Mutating a minibinder against an Alteromonas sediminis protein

The target is a DUF1963 domain-containing protein from Alteromonas sediminis.

Target sequence: MVWAMPSPGLPFLPKATVNKECYAMTMFTRPDFLEEKSKKVSIWASTVPQSEIPDDYFAESYGEDDDYSEFCKDFNMGWYDHDFAEIADEYGENNLEKLSLASFGESFAEEACKQCGDAIIDVFFLLYDIKYDPSRSGVKESKYFRFIGVFNYEV

Starting binder: GSYRVRMEVDEPEKLSLSARHVLDQLKHLARKINSDPENSEEYLEFLAMIIYFAAKRGLAEYRIEGNVIYVNIDGMDIRIEIE

The two are predicted to dock like this:
Amino acid sequence: MVWAMPSPGLPFLPKATVNKECYAMTMFTRPDFLEEKSKKVSIWASTVPQSEIPDDYFAESYGEDDDYSEFCKDFNMGWYDHDFAEIADEYGENNLEKLSLASFGESFAEEACKQCGDAIIDVFFLLYDIKYDPSRSGVKESKYFRFIGVFNYEV
Amino acid sequence: GSYRVRMEVDEPEKLSLSARHVLDQLKHLARKINSDPENSEEYLEFLAMIIYFAAKRGLAEYRIEGNVIYVNIDGMDIRIEIE
């Protein structure tokens, strides 16, 4: 079983040996530094209201199979690390606010918002460190979502 | 070092797409920690990162008591004991 990590590795936790109690306390300490790297995030925007999207649309089988989410099937994605994804749906009153509240949204929210035009988007799906390419997958828009682009983000 | 986690969830009848996704991420990482001791620290760091950013986004609240992380996401209580 293998999964990919971002190039920055694990900047959020100290490298020193700690007991489990101390380790738990230090896990939530903000790191002292951030590596400056150019990173990519792929973003999709819903084309229907959230109420029309199945509750389990992004759910994967929790087993030994690589990819079982309906989203993955709709976009011909063979494998990606679901731990690098975010969904923006309940916070933010407009497209820009929703995107700005994503973990690294300050880097890309304005640019990504421009790709939405005048559409009011209920749900954004963000996949960090993956460059989705609809010319290779053959899918730019599917049943519930449309791919809106690849953007840069910074940690 | 190597780690194990025990995760308990009081899952409500309805979850938003974002809350369900975070829960699924935590469950997935908990399984990876428990099944792969050689990489358990790396997976645990990632699990912590997921919780940290969920809280920063306003989706979650968390607190740490000893070796236990308590997480609340949109009213859903999650208890993660680190061993």

Every structure and change in binding described here is computed, not measured.

1. Problem: The starting binder is the current lead. Its Ser18, in helix 1, rests on target Ile87 and hydrogen-bonds to Asp89. Does Ser18→Asn gain or lose affinity? Solution: It is predicted to lose affinity and is dropped. No reliable pose emerges; the larger amide may not fit where the hydroxyl does.

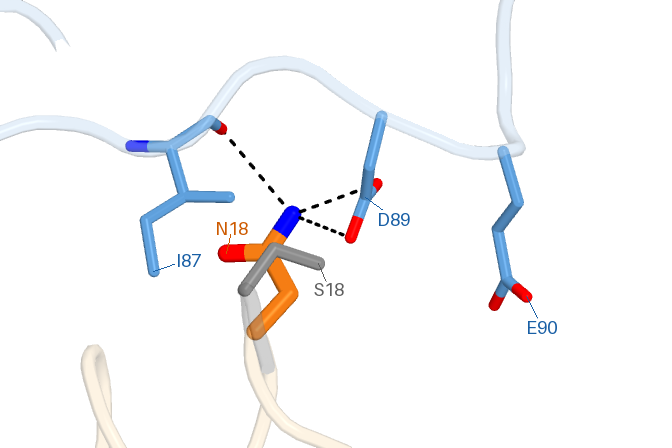
Ser18→Asn beside target Ile87, Asp89 and Glu90, with the old side chain gray, the new one orange and target residues blue. Here and below, any dashes link polar atoms that lie close in one sampled model; only those that persist from model to model count as bonds in the text.

2. Problem: In binder helix 2, Met49 touches target Phe12, while Arg57 lies against Glu86 and hydrogen-bonds to the Ile87 backbone. Would Met49→Leu with Arg57→His hurt binding? Solution: Yes, they are predicted to hurt badly, and neither is kept. The placement becomes uncertain. Histidine may lack arginine's reach, though either mutation could be responsible.

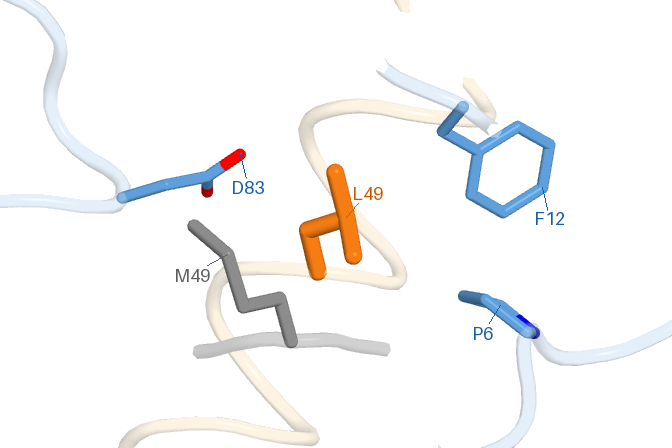
Met49→Leu with target Pro6, Phe12 and Asp83.

3. Problem: Binder Tyr3, in a loop, has no lasting target contact. His21, in helix 1, touches target Ala85 and Ile87 and hydrogen-bonds to the His82 and Ala85 backbone. What are Tyr3→Arg and His21→Phe likely to do to binding? Solution: Likely nothing, so the current lead stays. Arg3 makes no stable contact, while Phe21 nestles among target Phe58, His82, Ala85, Ile87 and Phe125. The pose shifts, and binder Leu17 and Ser18 lose contacts, perhaps offsetting the added packing.

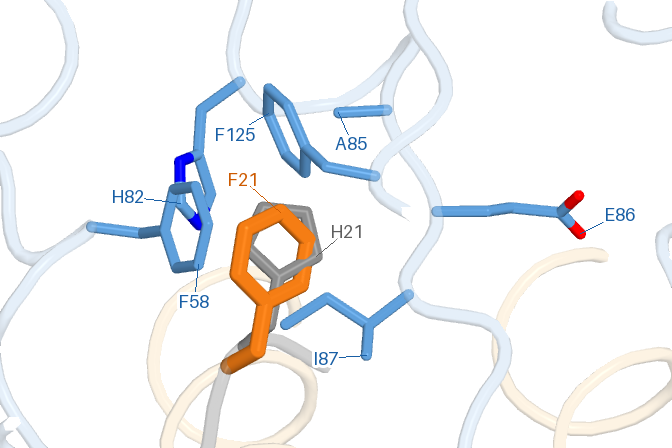
His21→Phe among target Phe58, His82, Ala85, Ile87 and Phe125.

4. Problem: Binder Gln25, in helix 1, hydrogen-bonds to the target backbone at His82, Asp83 and Ala85. Evaluate Gln25→Gly: better binder, worse or equivalent? Solution: A far worse binder in the prediction, so it is discarded. No convincing complex forms. Glycine cannot supply those side-chain bonds and may also loosen the helix.

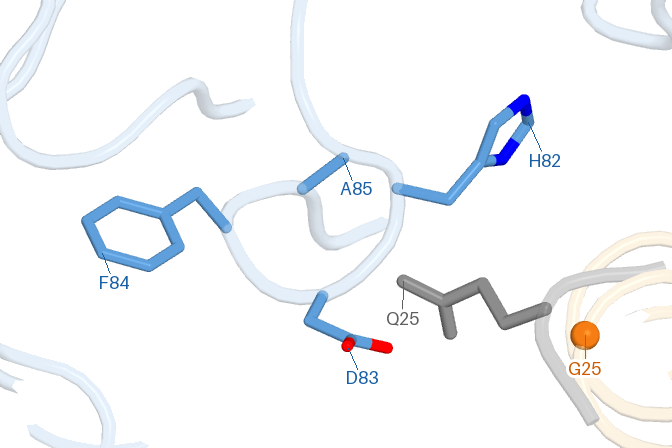
Gln25→Gly beside target His82, Asp83, Phe84 and Ala85.

5. Problem: Binder Phe46, in helix 2, leans on target Asp83 and Phe84. Does Phe46→Leu weaken the interaction? Solution: Yes, the modelled interaction weakens, and Phe46 stays. The pose is unreliable. Leucine probably covers less surface while offering the aspartate nothing in return.

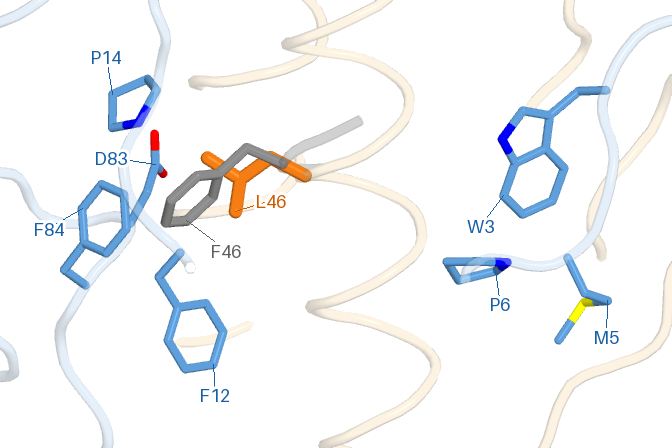
Phe46→Leu near target Phe12, Asp83 and Phe84.

6. Problem: Binder Lys32, in helix 1, has no persistent target partner. Would you expect Lys32→Leu to help engagement? Solution: No, it is expected to hinder engagement greatly and is rejected. The mutant has no dependable pose. The lead's contacts do not explain this, although losing positive charge near an acidic surface may matter.

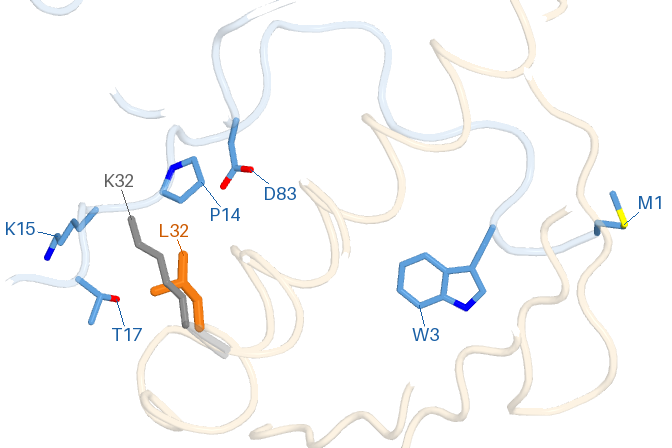
Lys32→Leu near target Trp3, Lys15 and Asp83.

7. Problem: Binder Asp24, in helix 1, touches target Tyr62 and shares a backbone hydrogen bond with it. Leu44, in helix 2, has no regular target contact. Do Asp24→Val and Leu44→Trp gain or lose affinity? Solution: The pair loses much predicted affinity and is set aside. Docking is uncertain. Valine suits helices poorly and tryptophan could crowd the fold, but their effects cannot be separated.

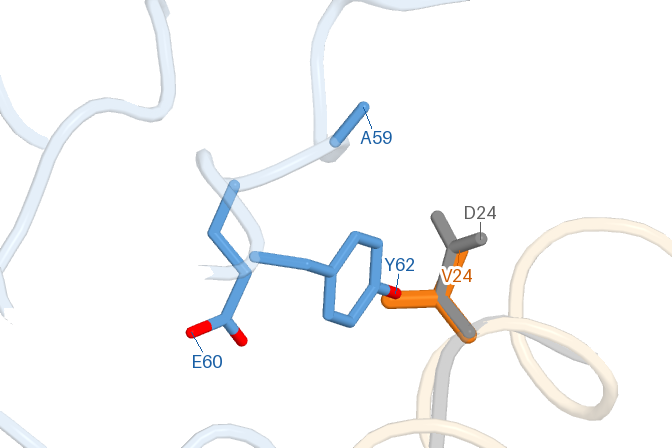
Asp24→Val, laid onto the earlier design's pose, near target Ala59, Glu60 and Tyr62.

8. Problem: Binder Phe53, in helix 2, sits against target Phe12, Ser103 and Phe104. Would Phe53→Val hurt binding? Solution: Yes, it is predicted to hurt severely and is dropped. No trustworthy pose is found. Short, branched valine probably cannot reach this patch.

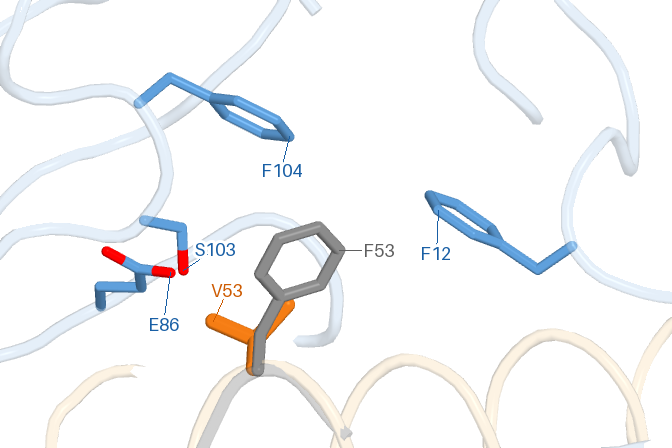
Phe53→Val, laid onto the earlier design's pose, near target Phe12, Ser103 and Phe104.

9. Problem: Binder Phe53 still meets target Phe12, Ser103 and Phe104. What is Phe53→Met likely to do to binding? Solution: Likely enhance it, and this mutant becomes the current lead. In a shifted pose, Met53 keeps Ser103 and Phe104 but leaves Phe12. Taken with valine, this suggests that the site needs nonpolar reach more than a ring.

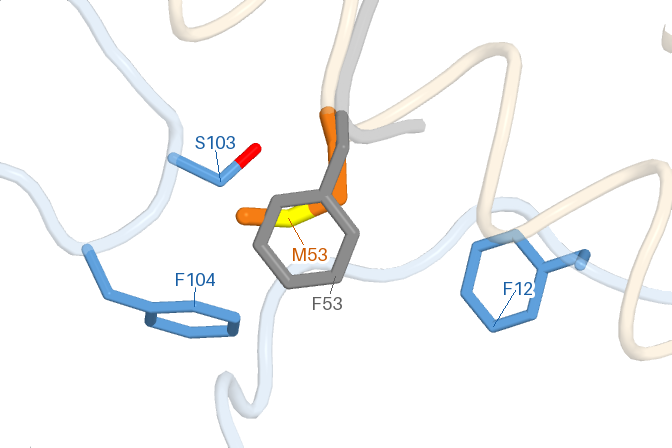
Phe53→Met with target Phe12, Ser103 and Phe104.

10. Problem: Binder Ser16, in the loop before helix 1, hydrogen-bonds to target Glu90, and Phe46 touches Asp83 and Phe84. Evaluate Ser16→Arg with Phe46→Arg: better, worse or equivalent? Solution: A better binder by prediction, and both carry forward. The pose moves, Arg16 lies against target Asp89, and Arg46 forms salt bridges with Asp81 and Asp83. Matching these acidic loops with positive charge, which Leu46 could not do, plausibly helps, though neither mutation is tested alone.

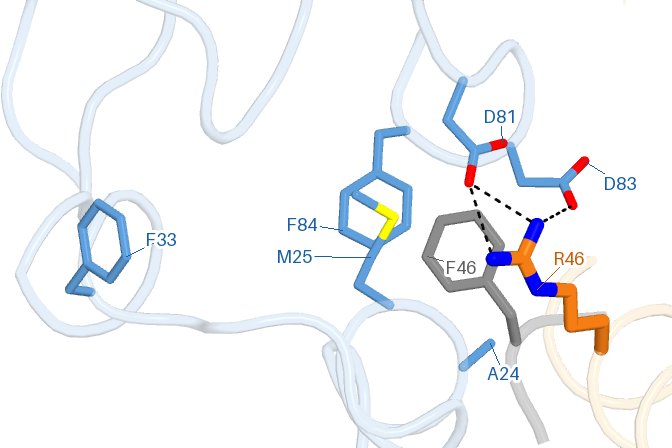
Phe46→Arg with target Asp81, Asp83 and Phe84.

11. Problem: Binder Asp24 now only grazes target Ala59 and Tyr62, and Glu65, in strand 2, has no stable contact. Do Asp24→Lys and Glu65→Gln weaken the interaction? Solution: Yes, the computed interaction is far weaker, and neither is kept. Lys24 touches target Ala59, while Gln65 finds no partner. The binder shifts and its Arg57 loses a salt bridge to target Glu86, which may contribute. Added positive charge is evidently no guarantee.

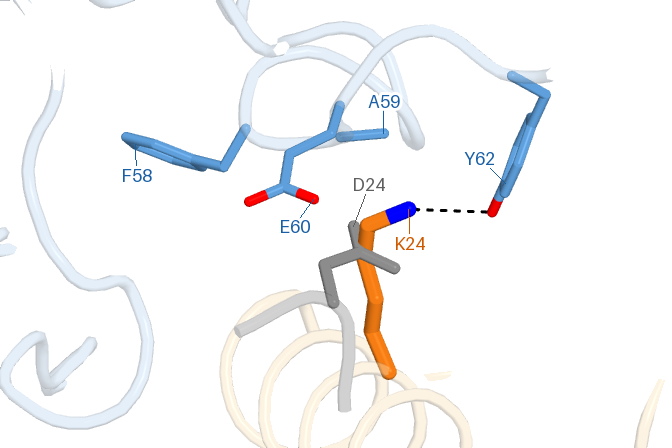
Asp24→Lys near target Phe58, Ala59, Glu60 and Tyr62.

12. Problem: Binder Asn72, in strand 3, makes no consistent target contact. Would you expect Asn72→Arg to help engagement? Solution: Yes, it is predicted to help and joins the current lead. Arg72 lies against target Trp3, possibly a cation–aromatic attraction. The accompanying shift may also help, bringing binder Arg20 onto target Asp55 and binder Glu45 onto target Met27.

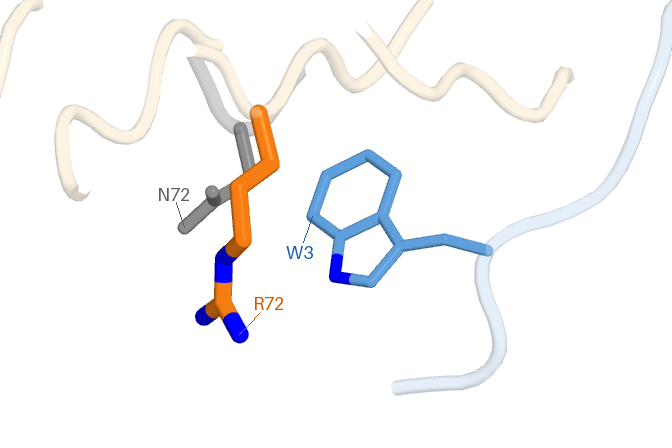
Asn72→Arg beside target Trp3.

13. Problem: Binder Arg57 now touches target Glu86, Ala102 and Ser103 and hydrogen-bonds to the Ile87 and Leu101 backbone. Binder Gly66, in a loop, has no steady partner. Do Arg57→Asn and Gly66→Trp gain or lose affinity? Solution: Predicted affinity falls sharply, and both are discarded. Asn57 bonds to target Glu86 and Ser103 and touches Leu101, but the backbone bonds vanish as the pose shifts. Trp66 gains no lasting contact and might strain its loop, so the cause remains ambiguous.

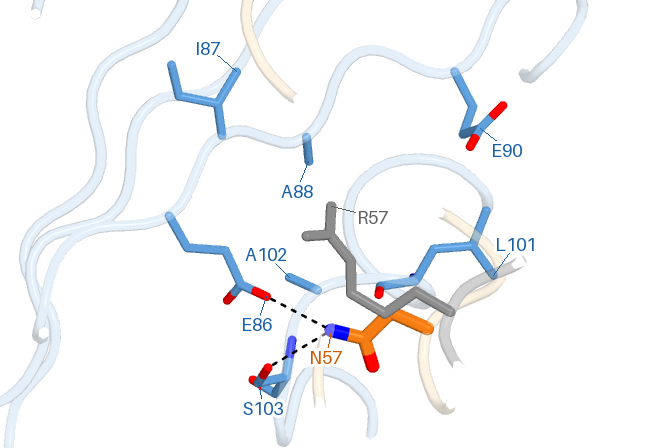
Arg57→Asn among target Glu86, Ile87, Leu101 and Ser103.

14. Problem: Binder Arg57 still links the target strand at Glu86 and Ile87 with Leu101, Ala102 and Ser103. Would Arg57→Leu alone hurt binding? Solution: Yes, it is predicted to hurt greatly, so arginine stays. No credible pose remains. This single mutation suggests a need for a long, charged hydrogen-bond donor, consistent with the histidine and asparagine mutants.

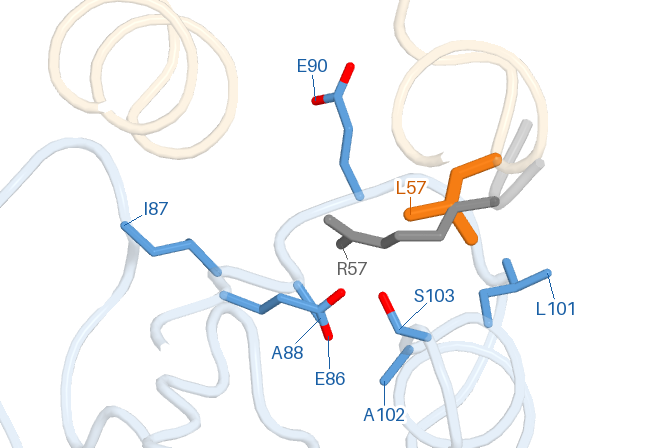
Arg57→Leu among target Glu86, Ile87, Leu101 and Ala102.

15. Problem: Binder His21 touches target Ala85 and Ile87 and bonds to the Ala85 backbone. His28, further along helix 1, just brushes target Glu60. What are His21→Phe and His28→Ser likely to do to binding? Solution: Likely enhance it, and both enter the current lead. In an adjusted pose, Phe21 again sits among target Phe58, His82, Ala85, Ile87 and Phe125, while Ser28 has no steady contact. The largely nonpolar pocket seems to suit phenylalanine, but the same packing brought no net gain in mutant 3, so Ser28 or the intervening mutations may matter.

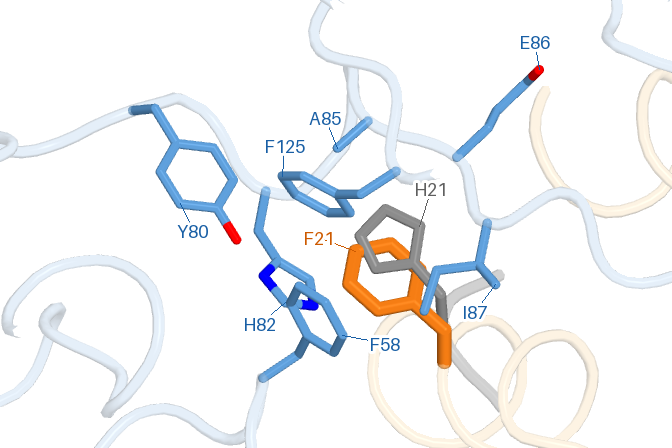
His21→Phe among target Phe58, Tyr80, His82, Ala85, Ile87 and Phe125.

16. Problem: Binder Arg16 lies along target Asp89, Glu90 and Tyr91, and Arg31, in helix 1, skims target Tyr62. Evaluate Arg16→Lys with Arg31→Tyr: better, worse or equivalent? Solution: Equivalent in the prediction, so the current lead stands. The pose shifts, Lys16 forms a salt bridge with target Glu90 and touches Tyr91, and Tyr31 grazes Gly63. Either long cation seems acceptable at position 16.

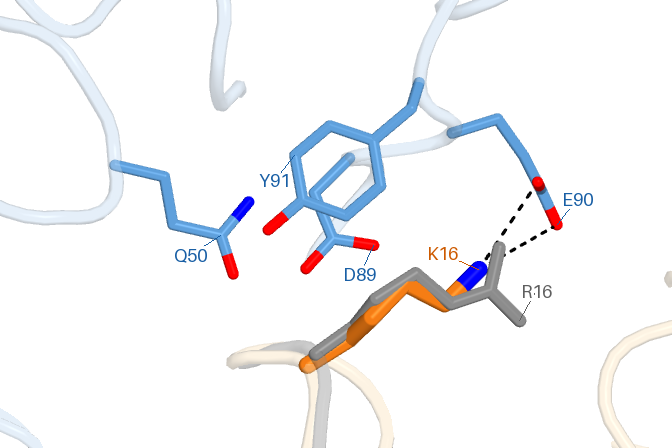
Arg16→Lys with target Gln50, Asp89, Glu90 and Tyr91.

17. Problem: Binder Leu29, in helix 1, rests on target Asp83. Does Leu29→Val weaken the interaction? Solution: Yes, the modelled interaction weakens, and leucine stays. Val29 scarcely reaches Asp83, and in the shifted pose binder Leu17 trades target Val123 for Phe58. The shorter side chain probably supports the helix less well against the target.

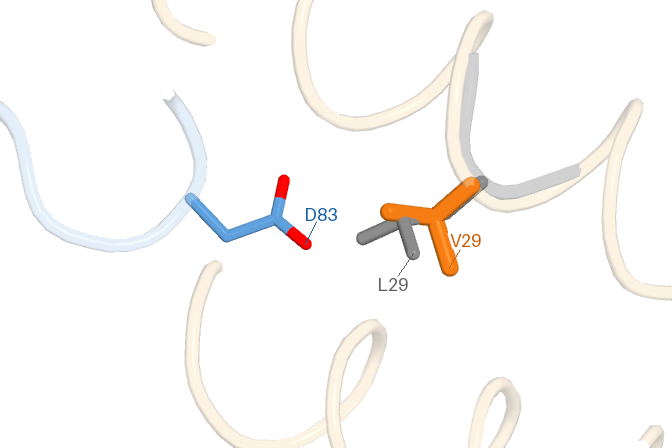
Leu29→Val beside target Asp83, with the old binder laid onto the new pose.

The best design is mutant 15, predicted to bind far better than the start, with a confidently modelled interface. It carries Ser16→Arg, His21→Phe, His28→Ser, Phe46→Arg, Phe53→Met and Asn72→Arg.

Final binder: GSYRVRMEVDEPEKLRLSARFVLDQLKSLARKINSDPENSEEYLERLAMIIYMAAKRGLAEYRIEGNVIYVRIDGMDIRIEIE

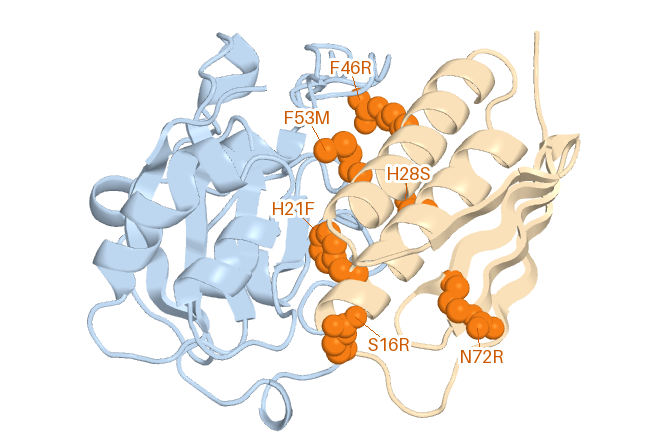
The whole final complex, with the target pale blue, the binder pale orange and side chains that differ from the start as orange spheres.

The predictions favor a binder whose helix 1 covers the target strand around Ile87. Nonpolar Leu17 and Phe21 provide packing, while small Ser18 hydrogen-bonds to target Asp89, Gln25 bonds to the target backbone at His82 and Ala85, and Leu29 reaches target Asp83. In helix 2, they favor a long nonpolar residue at 53 against target Phe104, and arginine at 57 for the Ile87 and Leu101 backbone.

Positive charge is favored in particular places: binder position 46 beside target Asp81 and Asp83, and position 16 beside Asp89 and Glu90. Arg72 also helps in the models, although its contact with target Trp3 is not a steady part of the final interface. The predictions argue against enlarging Ser18, shortening the side chains at 25, 29, 53 or 57, and placing leucine at 32 or 46. Replacing binder Asp24 also looks risky, though it is only tried alongside other mutations.